Q: The target is a GIY-YIG domain-containing protein, possibly just one domain of it: MFQELEKYKSSNYFTFTKDESLEEKCNAPEGASGVYLVYSVENSTKELVMVGSSGTIQNNGDLKTKNGGLYDKIVNGQQFVKSARKYTWPTQMEKENIDALEVVWYETFNTESKGIPTSVEGYVLQEFFAENNRLPRWNVAF

The starting antibody Fv, with heavy (HC) and light (LC) chains each numbered sequentially, is: VH: EVQLVESGGGLIQPGGSLRLSCAASGFTVGYYDMSWVRQAPGKGLEWVSVIDVKGNTYYADSVKGRFTISRDNSKNTLYLQMSSLRAEDTAVYYCARIRATALAYWGQGTMVTVSS VL: DIQMTQSPFTLSASVGDRVTITCRASQSIEDLVNWYQQKPGKAPKLLIYAADLLQSGVPSRFSGSESGTDFTLTISSLQPEDFATYYCQQFLAPPWTFGQGTKVEIK

Folding the sequences together gives this model.
């Protein structure tokens, strides 16, 4: 539970099972910049397995967004192999016997909030590390 | 139940045009990446084209510039518009739906014969 | 393009035999290999994806494995309904190329 994230008013979540379309299920806004947290759901138990972000701050304080923002990063970002999550998440869930994922996203940088996405990602990862002495199991490095 | 039914195949002369249709049921075609694969008589499988959910399209070099993949979500149908057909395009054409990292669901195919 | 070299091209076996089909990729493709079964006059059917995961409804006598760029489909005890042609396919990058196929004939 990451209380510093509660201040970000533009946030939501979605669930994803390995037989669904990630493109259909993902409700993260295109063009939005922030962070997303991925939880595995196994027999009603949730585990944080990944933290990621979209958007970087330039020296002049402007936000440099990737095409499609949070939506594009979640759906089309590569993970596990050199292929998009829309393909690799169902496969990885099968390998690990994961029933579902719950993805929680936060728009951290907009007109109302100036949470630098990589800094907020780092905050979440640091809190996880302080409690567990490791990164979430799908985060290879930070 | 996922079903894919191809139609529109037939006999056509070289240089001609033909449009293949793939009617989908049991899922919404616009929510999945969809592909065409072909098989010449007595030969192996050859990937032809894919359209992703955002509408980006990709083609094998052998058909690029001559074939166009498209879909009509209101009819839940995938299309392959073929033009400048050559004898080498003679094949059974299958449509397929991608799931995970594979072509998981296939139609039964429609035959295209390009012959004088 | 990534080439998939499949062997053997033809294989004769008896019911109950252990059958092994091999596919080699021309470069690293991680585990992005699929195996398909095709019977005469029918569409291909997905058997295995991600090198070793069985598609729903596929009998457990089918298995897949990988070692580097070599990939193997194994049928532990051949059944009469397994007489078919088998294809490997890489799914790393378009064009998603197939192997040439292996026709399994029952003696």
């Amino acid at each position: 539970m990451f209380q510093e994230l509660e201040k970000y008013k533009s946030s939501n979540y979605f669930t994803f099972t390995k037989d669904e379309s990630l493109e259909e299920k993902c409700n993260a806004p295109e063009g939005a910049s922030g962070v997303y947290l991925v939880y595995s759901v196994e027999n009603s138990t949730k585990e944080l397995v990944m933290v990621g972000s979209s958007g970087t701050i330039q020296n002049n304080g402007d936000l440099k967004t990737k095409n499609g923002g949070l939506y594009d990063k979640i759906v089309n970002g590569q993970q596990f192999v050199k292929s998009a999550r829309k393909y690799t998440w169902p496969t990885q869930m099968e390998k690990e016997n994961i029933d579902a994922l719950e993805v929680v996203w936060y728009e951290t940088f907009n007109t109302e909030s100036k949470g630098i996405p990589t800094s907020v990602e780092g905050y979440v990862l640091q809190e996880f590390f302080a409690e567990n002495n490791r990164l979430p199991r799908w985060n290879v490095a930070f | 139940e996922v079903q894919l039914v191809e139609s529109g195949g037939g006999l056509i002369q070289p240089g001609g045009s033909l449009r293949l249709s793939c009617a989908a049921s049991g899922f919404t075609v616009g929510y999945y990446d969809m592909s065409w694969v072909r098989q010449a008589p007595g030969k192996g499988l050859e990937w032809v084209s894919v359209i992703d959910v955002k509408g980006n399209t990709y083609y094998a070099d052998s058909v690029k510039g001559r074939f166009t993949i498209s879909r009509d979500n209101s009819k839940n149908t995938l299309y392959l518009q073929m033009s400048s057909l050559r004898a080498e395009d003679t094949a059974v054409y299958y449509c397929a739906r991608i799931r995970a990292t594979a072509l998981a669901y296939w139609g039964q195919g429609t035959m295209v014969t390009v012959s004088s | 393009d990534i080439q998939m070299t499949q062997s053997p091209f033809t294989l004769s076996a008896s019911v109950g035999d252990r059958v092994t089909i091999t596919c080699r990729a021309s470069q690293s493709i991680e585990d992005l290999v699929n195996w398909y079964q095709q019977k005469p006059g029918k569409a291909p059917k997905l058997l295995i994806y991600a090198a070793d995961l069985l598609q729903s409804g596929v009998p457990s006598r089918f298995s897949g494995s990988e070692s580097g760029t070599d990939f193997t489909l194994t049928i532990s005890s051949l059944q009469p309904e397994d007489f078919a042609t088998y294809y490997c396919q890489q799914f790393l990058a378009p064009p998603w190329t197939f192997g040439q196929g292996t026709k399994v004939e029952i003696k």

A: All structures and outcomes here are model predictions, untested by experiment.

Q: What happens in the first trial, HC D33N with LC L32T?

A: The pair is predicted to be damaging. HC D33, in CDR-H1, forms a salt bridge with target K86 and hydrogen-bonds to target Y87, though it sits near the like charge of target E23. Asparagine removes both the attraction and the repulsion. In CDR-L1, threonine offers target V81 less hydrophobic surface than LC L32 does. The variant cannot be placed reliably, and neither swap can be singled out.

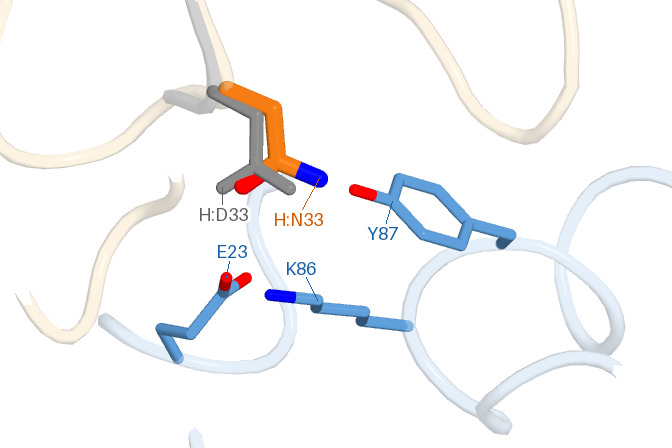
HC D33N, laid onto the earlier pose, is shown near target E23, K86 and Y87, with the old side chain gray, the new one orange and target residues blue. Only one of the repeated predictions is pictured each time, with dashes for its possible hydrogen bonds; the text goes by what most predictions agree on, which may be fewer bonds.

Q: And HC D33N together with HC I98L and T101S?

A: Predicted affinity is lower, so the starting design stays. All three original side chains touch target Y87, with I98 and T101 reaching it from CDR-H3. Leucine shifts a branch and serine drops a methyl group, which may loosen the fit around that ring, but the variant's pose is too uncertain to tell.

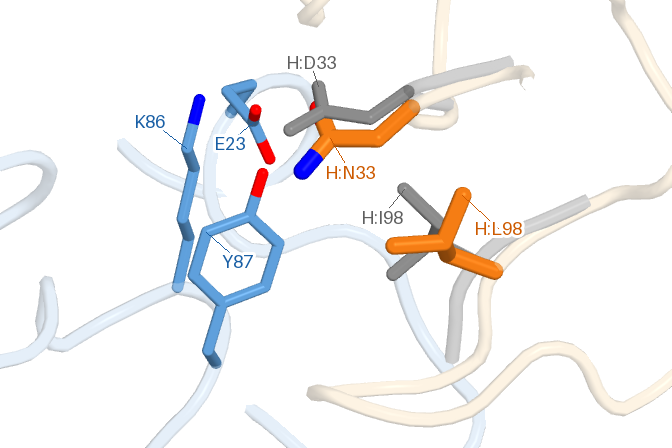
HC D33N and I98L, laid onto the earlier pose, appear with target E23, K86 and Y87.

Q: What about HC I98V and R99S?

A: This comes out behind in the prediction. HC R99 forms a salt bridge with target D19 and a hydrogen bond to the backbone of target K18. Serine has neither that charge nor that reach, and valine offers target Y87 less surface than I98. Either loss could matter, though no dependable pose shows which.

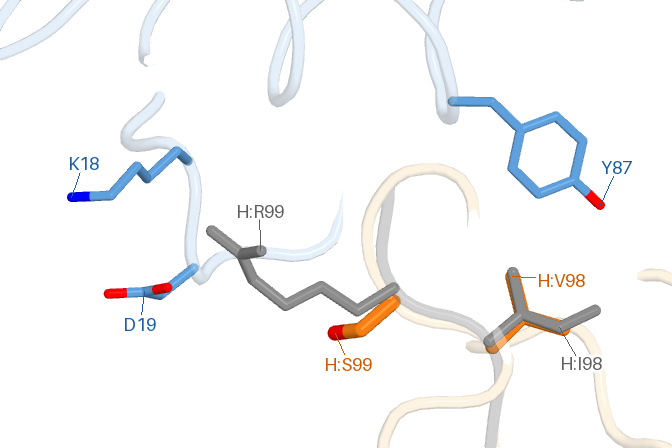
HC I98V and R99S are shown with target K18, D19 and Y87.

Q: How does LC E30T do alone?

A: It is predicted to be damaging. LC E30, in CDR-L1, lies against target V81 and hydrogen-bonds to the backbone of target K82. The shorter, branched threonine may fit this loop less well, although its own contacts are unresolved.

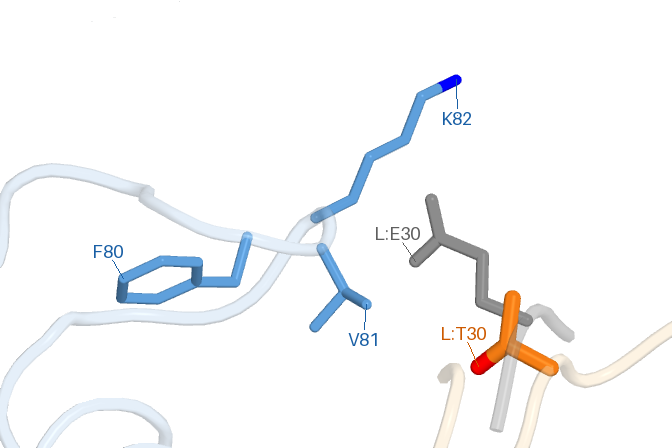
LC E30T is shown beside target F80, V81 and K82.

Q: What does HC V53A do?

A: Predicted affinity is higher, making this the best design so far. This CDR-H2 position touches target E23 before and after, so the contacts don't explain the gain. Possibly a smaller side chain sits more easily against that charged helix residue.

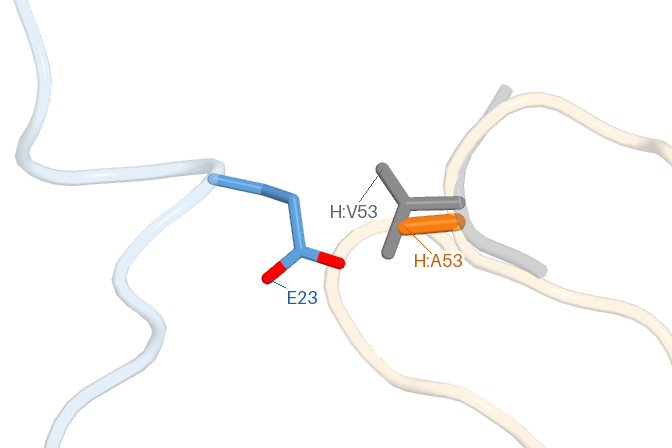
HC V53A is shown next to target E23.

Q: With A53 in place, what about HC R99A and T101I?

A: The prediction puts this far behind, with no trustworthy pose. Alanine cannot make R99's bonds to target D19 and K18, while isoleucine replaces T101's hydroxyl with extra bulk near target Y87. Both variants lacking R99 fall behind, which suggests its charge matters, but each carries another swap.

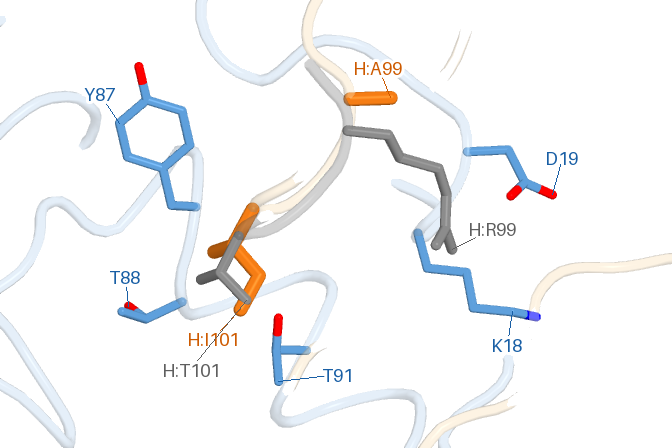
HC R99A and T101I appear with target K18, D19, Y87, T88 and T91.

Q: And HC T101S with LC E30Y?

A: Predicted affinity drops. Serine trims the side chain touching target Y87, and tyrosine puts a large ring where LC E30 meets target V81 and K82. The new arrangement is uncertain, but together with LC E30T, this hints that glutamate's flexible shape or charge suits that loop.

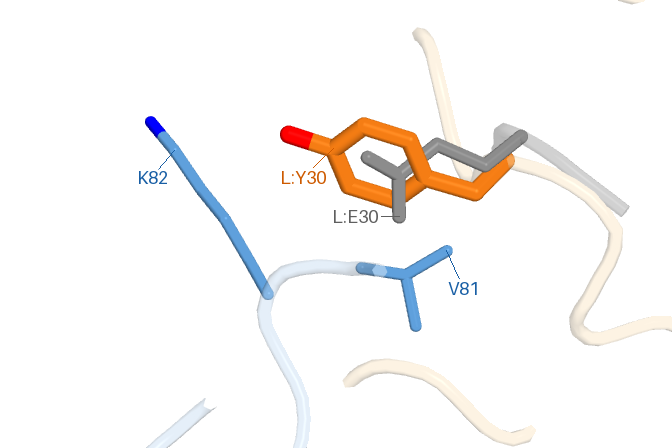
LC E30Y is shown beside target V81 and K82.

Q: What comes of LC L32Y?

A: It is predicted to be severely damaging. LC L32 makes a hydrophobic contact with target V81, and with tyrosine there the model settles on no clear pose. Since threonine also appears in a weaker-scoring variant, leucine's size and nonpolar shape may be what fits.

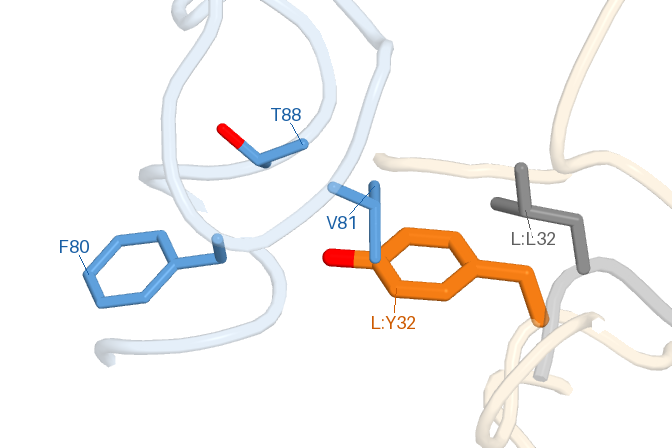
LC L32Y is shown among target F80, V81 and T88.

Q: How do HC D33T and A100F fare?

A: They come out far ahead in the prediction and join the best design so far. HC A100, in CDR-H3, only grazes the target, whereas phenylalanine lies against P90, T91 and E94 on a target helix. HC T33 keeps the hydrogen bond and contact with target Y87 and removes the like charge near target E23. It gives up the salt bridge to target K86, but HC D52 takes that over. LC L32 also gains target S83, while LC L53 loses target E94.

Added buried surface and eased repulsion are both plausible causes, and the trial doesn't separate them. It does show that aspartate is dispensable at HC 33 in this setting, despite the D33N results.

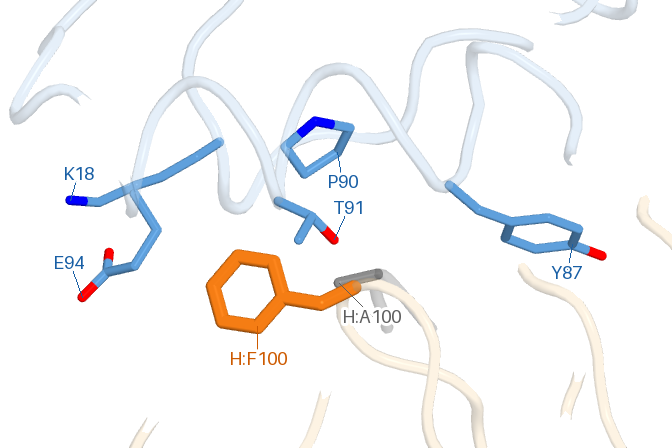
HC A100F is shown with target K18, Y87, P90, T91 and E94.

Q: What about HC K54R?

A: It is predicted to be tolerated, with little change, and is not carried forward. Both side chains reach from CDR-H2 to form a salt bridge with target E30. Arginine also touches target Y71, but that brings no clear benefit.

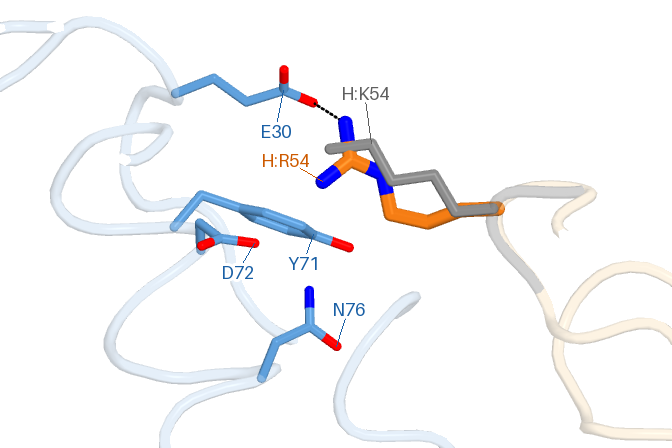
HC K54R appears with target E30, Y71, D72 and N76.

Q: And HC K54R combined with HC D52E?

A: The combination is predicted to be advantageous and becomes the best design so far. HC E52 keeps the salt bridge to target K86 with a longer side chain. HC R54 pairs with target E30, touches target Y71 and now hydrogen-bonds to it too. Because K54R alone changes little, the gain probably comes from D52E or from the two together.

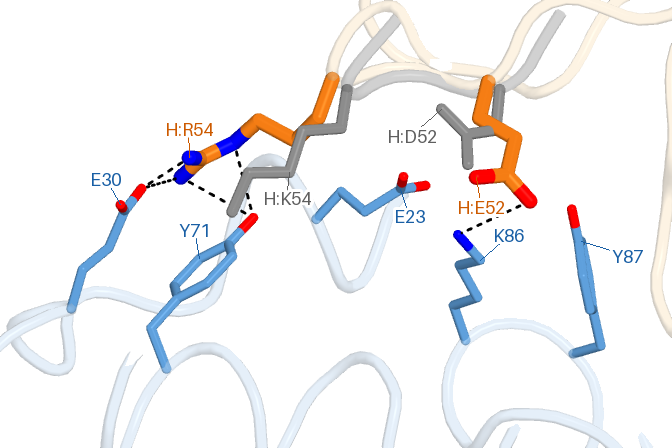
HC D52E and K54R are shown with target E23, E30, Y71, K86 and Y87.

Q: What happens with HC Y31L and Y32L?

A: Predicted affinity is much lower. In CDR-H1, L31 keeps Y31's backbone hydrogen bond to target S21 and its contact with target E24. HC L32, however, loses Y32's hydrogen bond to the backbone of target D19 and hardly reaches target S21. That points to HC 32 as the likelier cause, since leucine lacks tyrosine's length and hydroxyl.

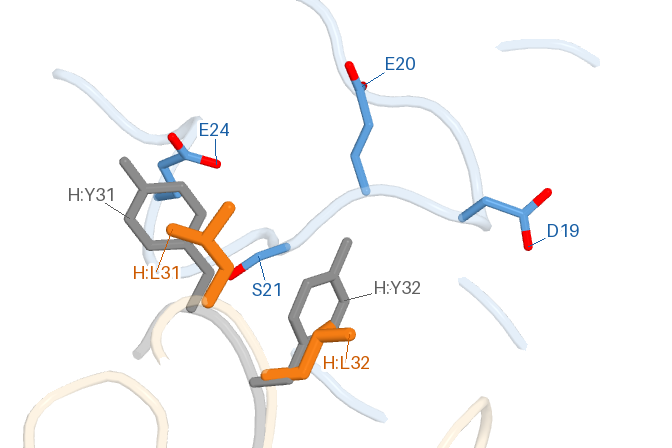
HC Y31L and Y32L are shown with target D19, E20, S21 and E24.

Q: And HC Y31N by itself?

A: The prediction is essentially level, so Y31 stays. Asparagine keeps the backbone bond to target S21 and the contact with target E24, adding a hydrogen bond to the latter. A backbone bond needs no particular side chain, which may explain why the ring is dispensable here.

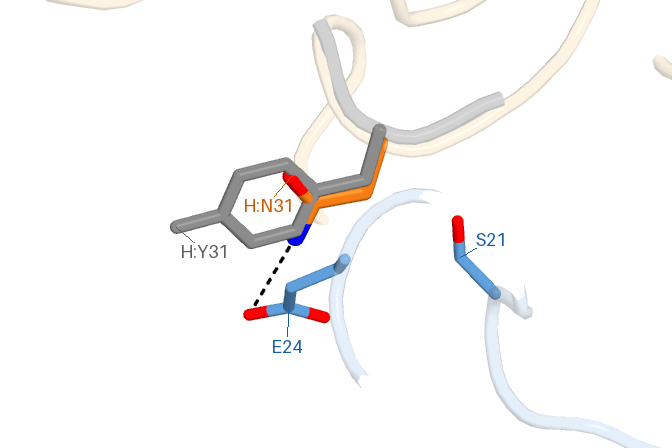
HC Y31N is shown beside target S21 and E24.

Q: What about HC Y58D with LC D31N and A93G?

A: This set comes out ahead in the prediction, and all three swaps are kept. Neither HC 58 in CDR-H2 nor LC 93 in CDR-L3 has a lasting target contact, before or after. LC D31N, in CDR-L1, gives up a salt bridge with target K95 and only brushes target V81. Elsewhere, HC T101 gains a backbone hydrogen bond to target T91, while LC L53 loses target K95 and LC L92 loses target K82. The interface may settle slightly differently, but the contacts don't clearly explain the gain.

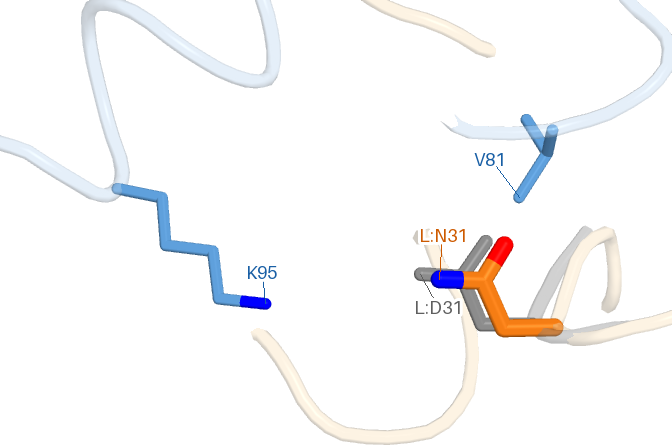
LC D31N is shown with target V81 and K95.

Q: How do HC Y32G and R54S turn out?

A: They are predicted to be damaging. Glycine loses Y32's bond to the target D19 backbone and its contacts with target E20 and S21. Serine loses R54's hold on target E30 and Y71. HC R99 also trades its salt bridge with target D19 for a bond to the target K18 backbone, and HC F100 slips off target T91 and E94. LC L92 regains target K82, but overall the interface seems to loosen well beyond the two swapped positions.

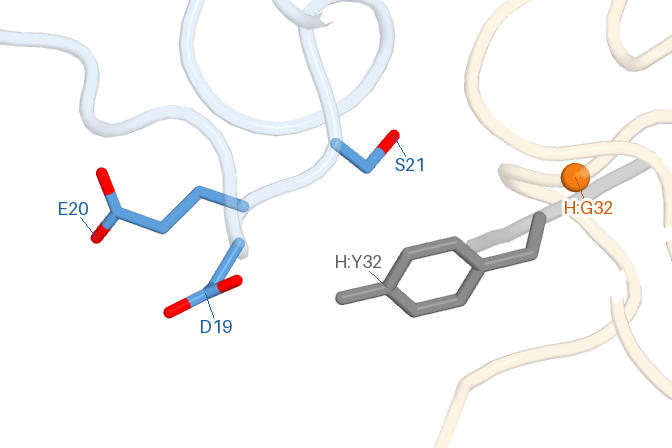
HC Y32G is shown with target D19, E20 and S21.

Q: And HC Y31F and Y32I with LC F91Y?

A: Predicted affinity falls sharply, and the variant has no convincing pose. Both HC swaps remove a hydroxyl, and Y32I also removes the ring lying against target E20 and S21. LC F91Y, in CDR-L3, adds a hydroxyl to a ring touching target Y87. Losing HC Y32 is again a suspect, though the swaps are not separated.

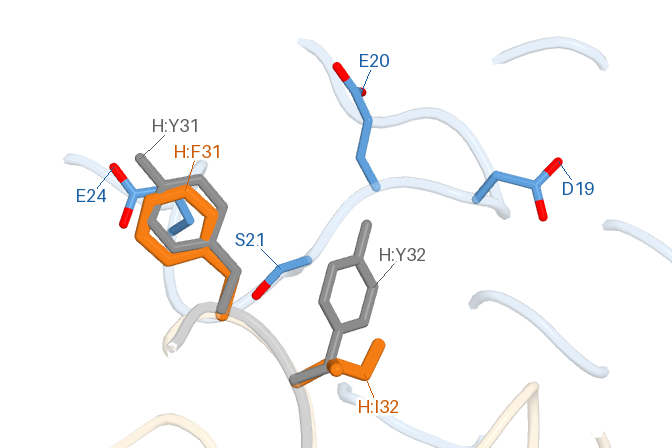
HC Y31F and Y32I, laid onto the earlier pose, appear with target D19, E20, S21 and E24.

Q: Which design is best overall?

A: The one carrying HC D33T, D52E, V53A, K54R, Y58D and A100F with LC D31N and A93G. It comes out far ahead of the start in the prediction, with a confidently modelled interface: VH: EVQLVESGGGLIQPGGSLRLSCAASGFTVGYYTMSWVRQAPGKGLEWVSVIEARGNTDYADSVKGRFTISRDNSKNTLYLQMSSLRAEDTAVYYCARIRFTALAYWGQGTMVTVSS VL: DIQMTQSPFTLSASVGDRVTITCRASQSIENLVNWYQQKPGKAPKLLIYAADLLQSGVPSRFSGSESGTDFTLTISSLQPEDFATYYCQQFLGPPWTFGQGTKVEIK

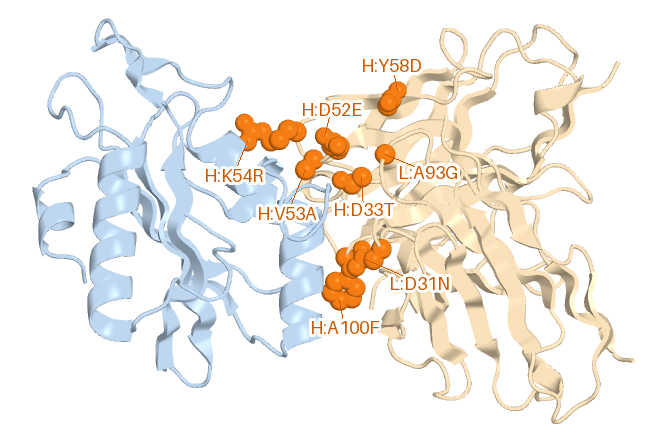
The whole final complex shows the target in pale blue, the binder in pale orange and side chains that differ from the start as orange spheres.

Q: What does this target want from a binder?

A: The predictions favor a close fit around target Y87, supplied by HC T33, I98 and T101 and LC F91. Next to it, the helix surface at target P90, T91 and E94 takes a large hydrophobic ring, HC F100, with LC Y49 also touching T91.

Around that core they favor complementary charges: HC E52 for target K86, HC R99 for target D19, and a long positive side chain at HC 54 for target E30. Alanine does better than valine at HC 53, against target E23. The target's D19 to S21 loop suits tyrosine at HC 32, while HC 31 accepts tyrosine or asparagine. Its V81 to S83 loop suits LC E30 and L32.

The clearest swaps to avoid are LC E30T and L32Y, each predicted to be damaging alone. Replacing HC Y32, I98, R99 or T101 also looks unfavorable, though that evidence comes only from combined swaps.